The binder covers a mostly helical surface, a nonpolar patch edged with charged side chains, on an RNA polymerase sigma factor 70 region 4 type 2 domain-containing protein from Actinomycetota.

Target sequence: MNDALDHEEGIVNVSDKRALVPGYEEWLERLSATYEAVTYCCFHRLKDRAPAERVSAEVVAEMLARPKVFQYFGLPFSGQIGRLTEPRISRARQGEVGSGASWQQLRAALLEVPREEQRAFVLTCIEGCSDAEIAAALGCDEETARRRRESMTELLQGLSRSVLSPEEREHAGG

Starting binder, a 75-residue minibinder: MKEEEFIKVLMDESISPKELKKYVEKFLKDIDFKKYTDPSLLLFIFLQYLKQLKEEYPNNPILQERIDIIIKALE

The predicted pose of the binder on its target:
């Protein structure tokens, strides 16, 4: 029950790592649905599930690199998904299929984001709060709010690179 | 409206732009319930289906042009 009280103190691990901030959980569910929709569409365009899943993971990763796009989970969002998807379908047809982290690895990493960072993400990327509004909501000064926003952006961009950087995956077996 | 009927509409040069819009609306109504989670994903799925049709009928200029019109109108 007491999920929302205080997790900043590092109440560790064993309680319930899968308990997510509600706005973050809803976002992750919609992100998963987006992955499934893109995979479905890519499969029908490519006739091959493995490349379709790869393209879809990469499309989701591109959105993570610019996470404020998620404020527009409405009709404008469909056009942005399409613009990200089309070039990758074309590259896959030419045999250019990436080999970075999978969607499952990306999703697992997103599930491990600490609750405090989940709150910052929701305030910043879903609700569109300014640093002053984030500071008020979190009970901190604006410099701290800015640092949390920047840290979460950097985290998401790192996850995006892990999916989009095939060199790291291809050379790991060396 | 069945998929094969919709494809015929895309190829039938006698269909006016106004009629085309009505057929698109009718077709979208029929596919909504299977794949939807929200309207933006449904629209994305439909736009991708149109692009699939362009790839499957590369030598049909009427179909190519009509799909381009539909995509532009829905974007």
């Amino acid at each position: 029950m007491n999920d929302a009280l205080d997790h900043e103190e590092g109440i560790v691990n064993v309680s319930d790592k899968r308990a997510l901030v509600p706005g973050y959980e809803e976002w992750l569910e919609r992100l998963s649905a987006t992955y499934e929709a893109v995979t479905y569409c890519c499969f029908h365009r490519l006739k091959d599930r493995a490349p379709a899943e790869r393209v879809s993971a990469e499309v989701v990763a591109e959105m993570l690199a610019r996470p404020k796009v998620f404020q527009y989970f409405g009709l404008p969002f469909s056009g942005q998904i399409g613009r990200l998807t089309e070039p990758r379908i074309s590259r896959a047809r030419q045999g250019e299929v990436g080999s970075g982290a999978s969607w499952q690895q990306l999703r697992a990493a997103l599930l491990e984001v600490p609750r405090e960072e989940q709150r910052a993400f929701v305030l910043t990327c879903i609700e569109g709060c300014s640093d002053a509004e984030i500071a008020a909501a979190l009970g901190c000064d604006e410099e701290t709010a800015r640092r949390r926003r920047e840290s979460m952006t950097e985290l998401l961009q790192g996850l995006s690179r892990s999916v989009l950087s095939p060199e790291e995956r291809e050379h790991a077996g060396g | 409206m069945k998929e094969e009927e919709f494809i015929k509409v895309l190829m039938d040069e006698s269909i006016s732009p106004k009629e085309l819009k009505k057929y698109v609306e009718k077709f979208l109504k029929d596919i909504d319930f299977k794949k939807y989670t929200d309207p933006s994903l449904l629209l994305f799925i439909f736009l991708q289906y149109l692009k699939q049709l362009k790839e499957e009928y590369p030598n049909n200029p009427i179909l190519q042009e009509r799909i381009d019109i539909i995509i532009k109108a829905l974007e």

The complexes described here are computer models, and every binding outcome is a prediction, not a measurement.

The binder docks through its third helix. Its L41, F44 and I45 cover the patch around target A33, A37, C41 and I81, while its D38, K51 and E55 form salt bridges with target R30, E86 and R93, respectively.

The first mutant, L41I, Q48N and R66N, is predicted to bind more weakly than the starting design. Binder L41 packs on target A33 and T34, Q48 hydrogen-bonds to target R45, and R66 has no steady contact. Branching near the backbone or a shorter amide could disturb the fit, but the mutant cannot be docked reliably.

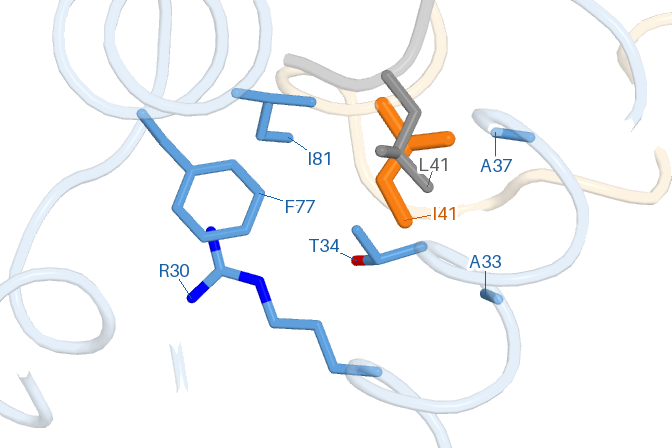
L41I near target A33, T34 and A37, with the old side chain gray, the new one orange and target residues blue. Each close-up shows one of several predicted models, with close polar atoms joined by dashes; the text goes by what most predictions agree on, which may be fewer bonds.

T37L, S40P and I45L together bring a large predicted loss, again with an uncertain placement. Binder T37 lies in a loop without steady contact, while S40 rests on target G74 and I45 on target A37 and C41. Proline may distort the start of the docking helix, though either leucine could contribute.

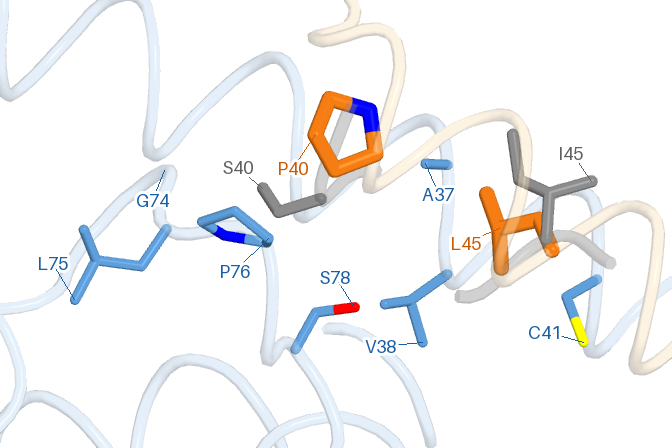
S40P and I45L with target A37, C41, G74 and S78.

Q52P alone is predicted to diminish binding sharply. The glutamine only grazes target H44 and R45, so there is little contact to lose. More likely proline, lacking a backbone NH, disrupts the docking helix; no dependable complex emerges.

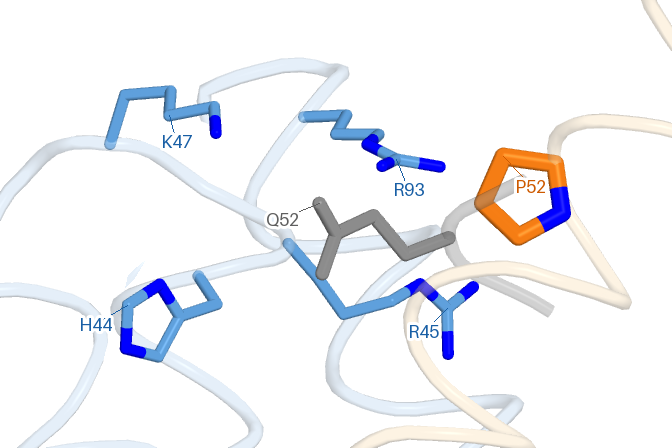
Q52P, laid onto the earlier design's pose, near target H44 and R45.

With L43V, F44W and E55Q, predicted affinity is much lower and the binding mode unresolved. Binder F44 nestles among target A37, V38, C41, S78, I81, G82 and T85, where tryptophan may not fit. Valine also shortens the side chain facing target L75 and S78, and glutamine removes the charge paired with target R93.

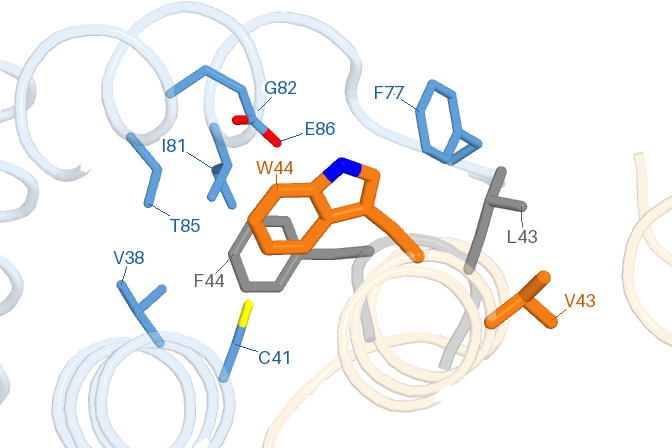
F44W and L43V with target V38, C41, I81 and T85.

Y36W, S40A and Q48N are predicted to boost binding greatly, and this mutant becomes the running best. Where tyrosine had no steady contact, the loop tryptophan packs on target E36, A37 and Y40, and binder I45 now also reaches target Y40. Binder A40 merely brushes target P76 and S78. Binder N48 keeps the hydrogen bond to target R45 and adds one to the target's C41 backbone. Extra burial and hydrogen bonding plausibly help, but Q48N also appeared in the first mutant, so no single mutation can claim the gain.

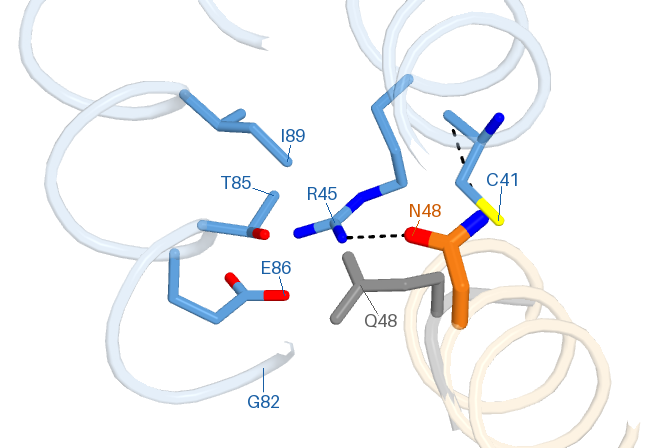
Q48N with target C41, R45 and E86.

D30S leaves predicted binding about the same and is not carried forward. Neither side chain at this position in the binder's second helix makes steady contact with the target.

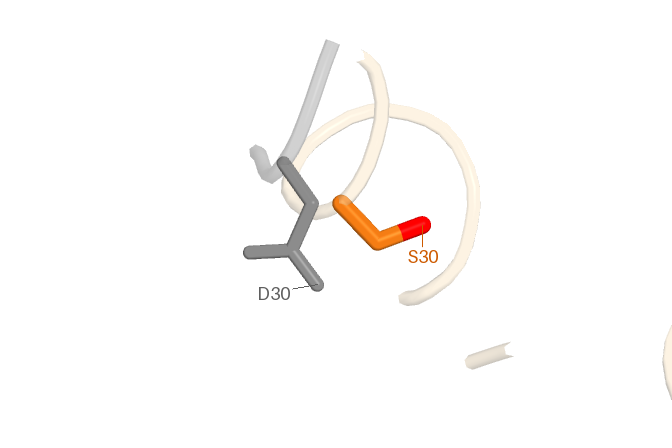
D30S, with no target residue close enough to draw.

The mutant W36E, F44L and Q52N is predicted to bind far more weakly. The glutamate loses the tryptophan's packing, and leucine retains only target I81 from the phenylalanine's pocket. Asparagine, like glutamine, just skims target H44 and R45, so the two lost aromatics are the likelier cause.

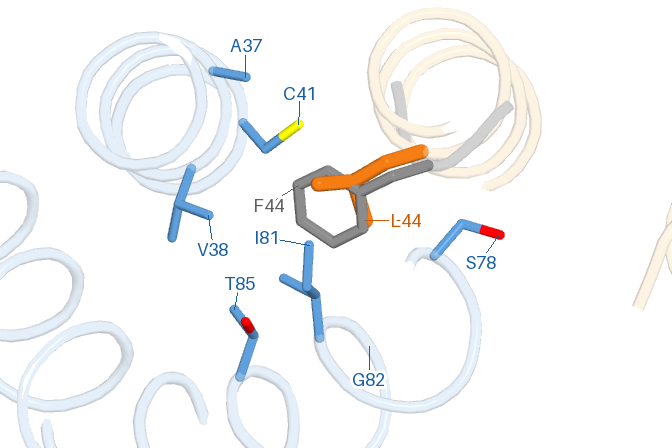
F44L among target V38, C41, I81 and T85.

Predicted affinity is also much lower with D38F, A40L and L47I. Binder F38 trades the salt bridge with target R30 for packing on R30, A33 and L75. Binder L40 reaches target F73 and L75, while I47 loses a faint touch on target S78. The added nonpolar contact apparently cannot offset the lost charge pair or the strain of fitting larger groups.

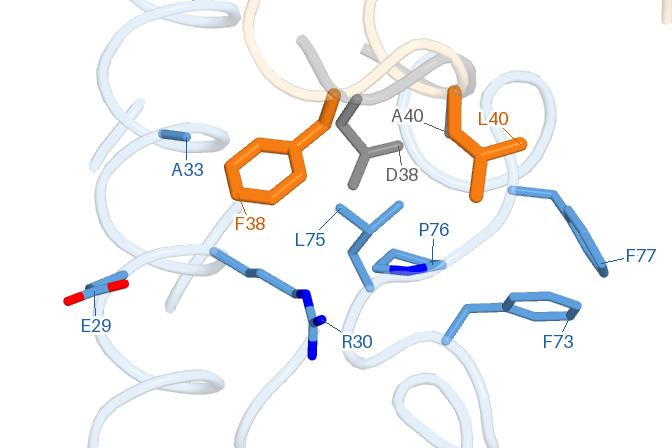
D38F and A40L with target R30, A33, F73 and L75.

F44Q, N48D and E55K give a large predicted loss and no trustworthy docking. Glutamine makes the pocket residue polar, aspartate cannot donate a hydrogen bond to the target's C41 backbone, and lysine would face target R45 and R93, both partners of binder E55 in the running best. Any of these could be responsible.

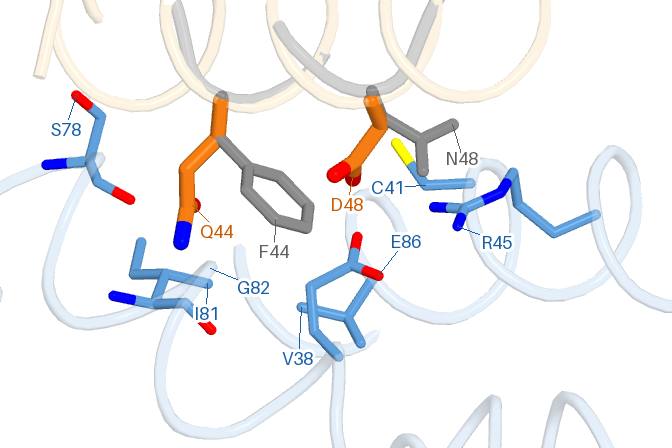
F44Q and N48D, laid onto the earlier design's pose, near target C41, R45 and I81.

F27K, E56N and I62V are predicted to boost binding, and all pass into the running best. These positions, in the binder's second, third and fourth helices, make no steady target contact before or after. Elsewhere, binder K35 gains a salt bridge with target E36, and binder Q52 packs on target H44 and hydrogen-bonds to its backbone. Any effect is presumably indirect.

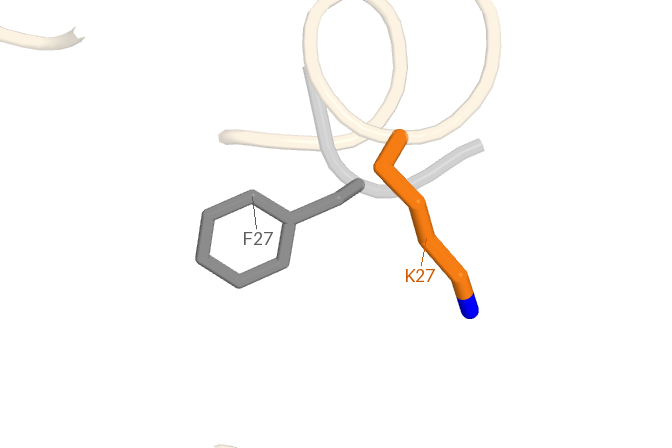
F27K, with no target residue near enough to show.

E55D makes little difference to predicted affinity, so glutamate stays. Aspartate preserves the salt bridges with target R45 and R93 but gives up packing on R45, suggesting that charge matters more than length. The newly gained contacts of binder K35 and Q52 also vanish, so they may be worth little.

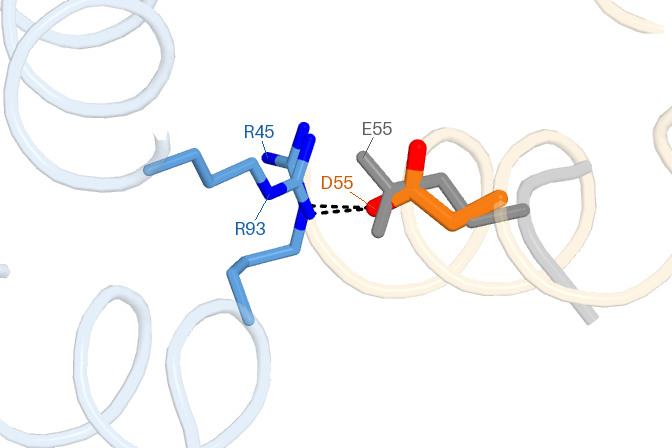
E55D with target R45 and R93.

With I45V, predicted binding is essentially unchanged, and isoleucine is kept. Valine still packs on target Y40 and C41 but no longer on A37, which binder F44 picks up, perhaps compensating.

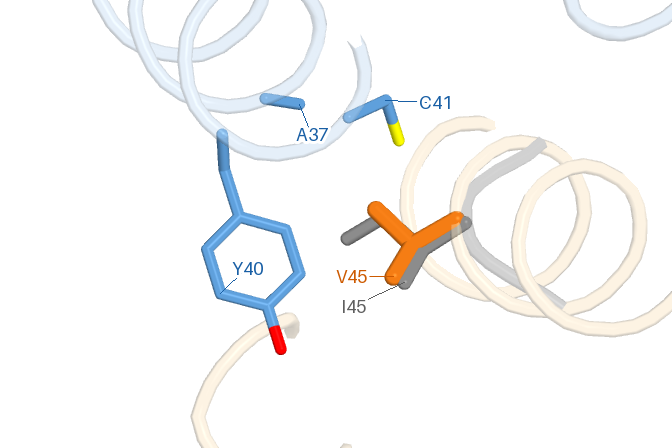
I45V with target A37, Y40 and C41.

L41I, F44I and Q52W are predicted to diminish binding severely. Binder I41 loses target A37, I44 holds only target S78 and I81, and W52 leaves target H44 for R45. Binder K51 loses its salt bridge with target E86, which now lies near the like-charged binder E55. A new backbone hydrogen bond from binder A40 to target S78 and a salt bridge from binder E75 to target R83 seem poor compensation for an underfilled pocket.

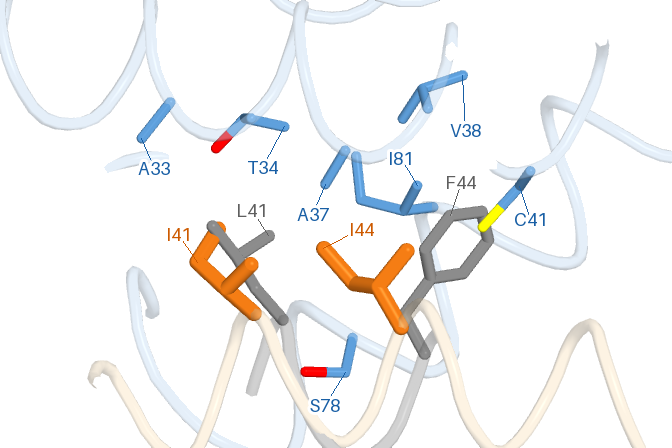
F44I and L41I with target A33, A37, C41 and I81.

For W36Q, D38Q and K51R, predicted affinity is lower. The tryptophan's packing disappears, as do the contacts of binder K35 with target E36 and binder I45 with target Y40. Binder Q38 touches target R30 without a salt bridge. Binder R51 keeps the bridge to target E86 and adds packing on target R45, so the loop mutations are the stronger suspects.

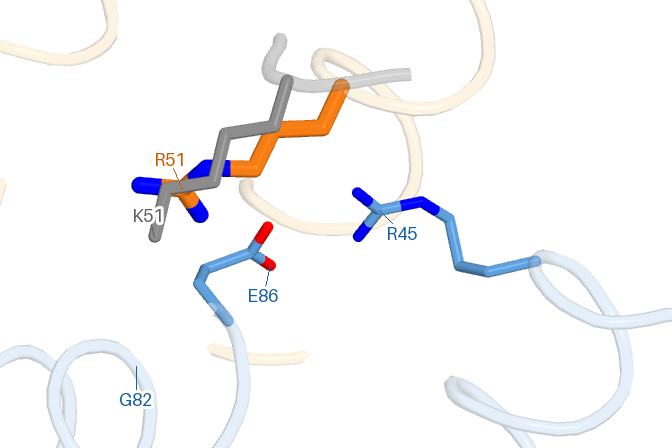
K51R with target R45, G82 and E86.

W36V, N48E and K51E produce a large predicted loss. Valine makes no steady contact. Binder E48 forms a salt bridge with target R45 but drops the hydrogen bond to the C41 backbone, and both new glutamates sit near target E86, probably repelling it. Binder K35 also parts from target E36, and binder F44 from target T85.

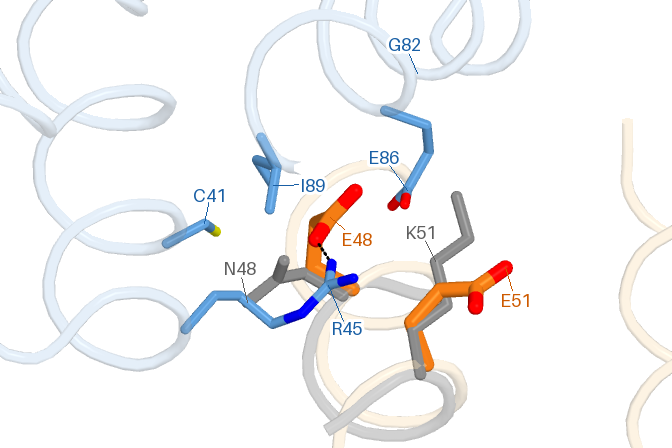
N48E and K51E with target C41, R45 and E86.

L43F, F44D and E55R yield a mutant predicted to bind much more weakly, with its position in doubt. Phenylalanine adds bulk beside target S78, aspartate would bury a charge in the largely nonpolar pocket, and arginine would confront target R45 and R93.

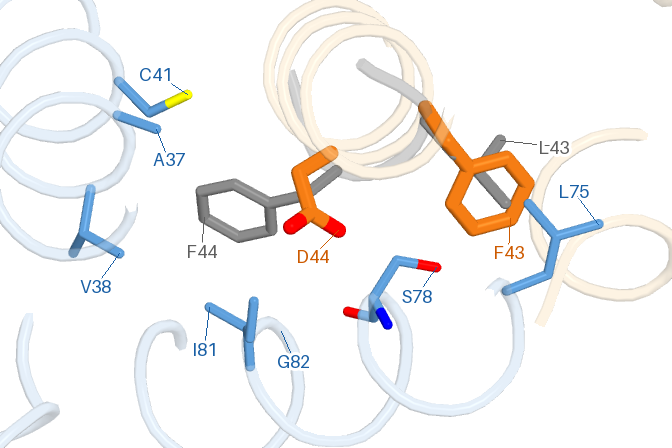
F44D and L43F, laid onto the earlier design's pose, near target C41, S78 and I81.

Predicted affinity is far lower with L43I, F44L and I45T, which cannot be placed with confidence. Isoleucine reshapes the side chain facing target S78, leucine again replaces the pocket's ring, and threonine brings a hydroxyl toward target A37, Y40 and C41. Together they probably erode the nonpolar core of the interface.

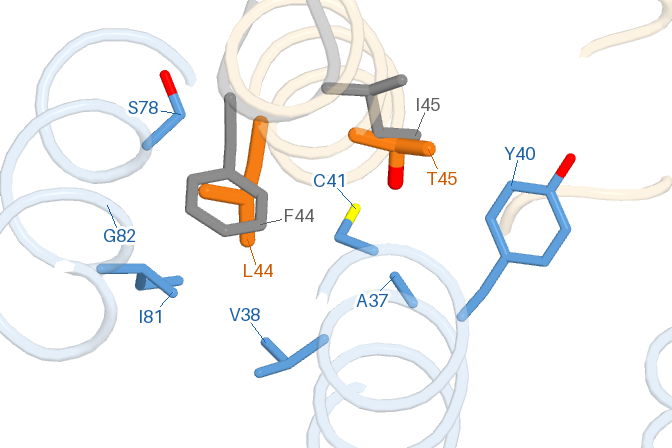
F44L and I45T with target A37, Y40, C41 and I81.

L42I is predicted to bind more tightly and becomes the running best. Although it lies in the docking helix, neither side chain steadily touches the target, so the contacts do not explain the gain.

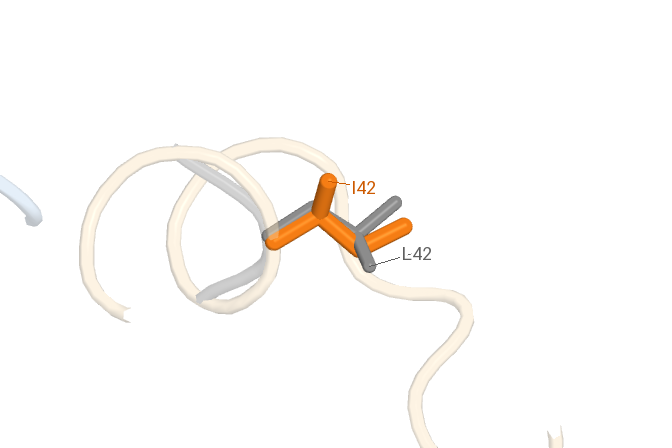
L42I, with no target residue within drawing range.

This mutant is the best overall, carrying F27K, Y36W, S40A, L42I, Q48N, E56N and I62V. It is predicted to bind far more tightly than the starting design, with a confidently modelled interface in which binder W36 also hydrogen-bonds to the target's A33 backbone and binder A40 packs on target G74 and F77.

Final binder: MKEEEFIKVLMDESISPKELKKYVEKKLKDIDFKKWTDPALILFIFLNYLKQLKENYPNNPVLQERIDIIIKALE

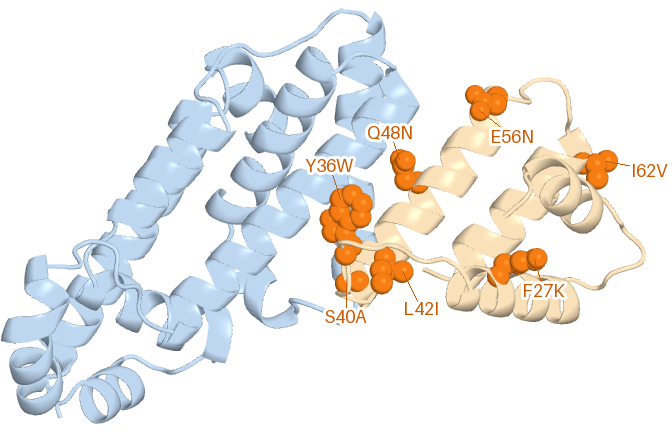
The whole final complex, with the target pale blue, the binder pale orange and side chains that differ from the start as orange spheres.

For this target, the predictions favor an unbroken helix placing phenylalanine at binder position 44, in the pocket lined by target V38, C41, I81 and T85. Every replacement accompanies a large predicted loss, though none is tested alone. Around it, they favor binder W36 against target A37 and Y40, leucine at 41 and 43, isoleucine or valine at 45, and a small residue at 40. Asparagine suits binder position 48, hydrogen-bonding to target R45 and the C41 backbone.

At the rim they favor complementary charges: aspartate at binder position 38 for target R30, a positive side chain at 51 for target E86, and either acid at 55 for target R45 and R93. They argue against proline in the docking helix, polar groups in the nonpolar core, acids beside target E86 and positive charges facing the target's arginines.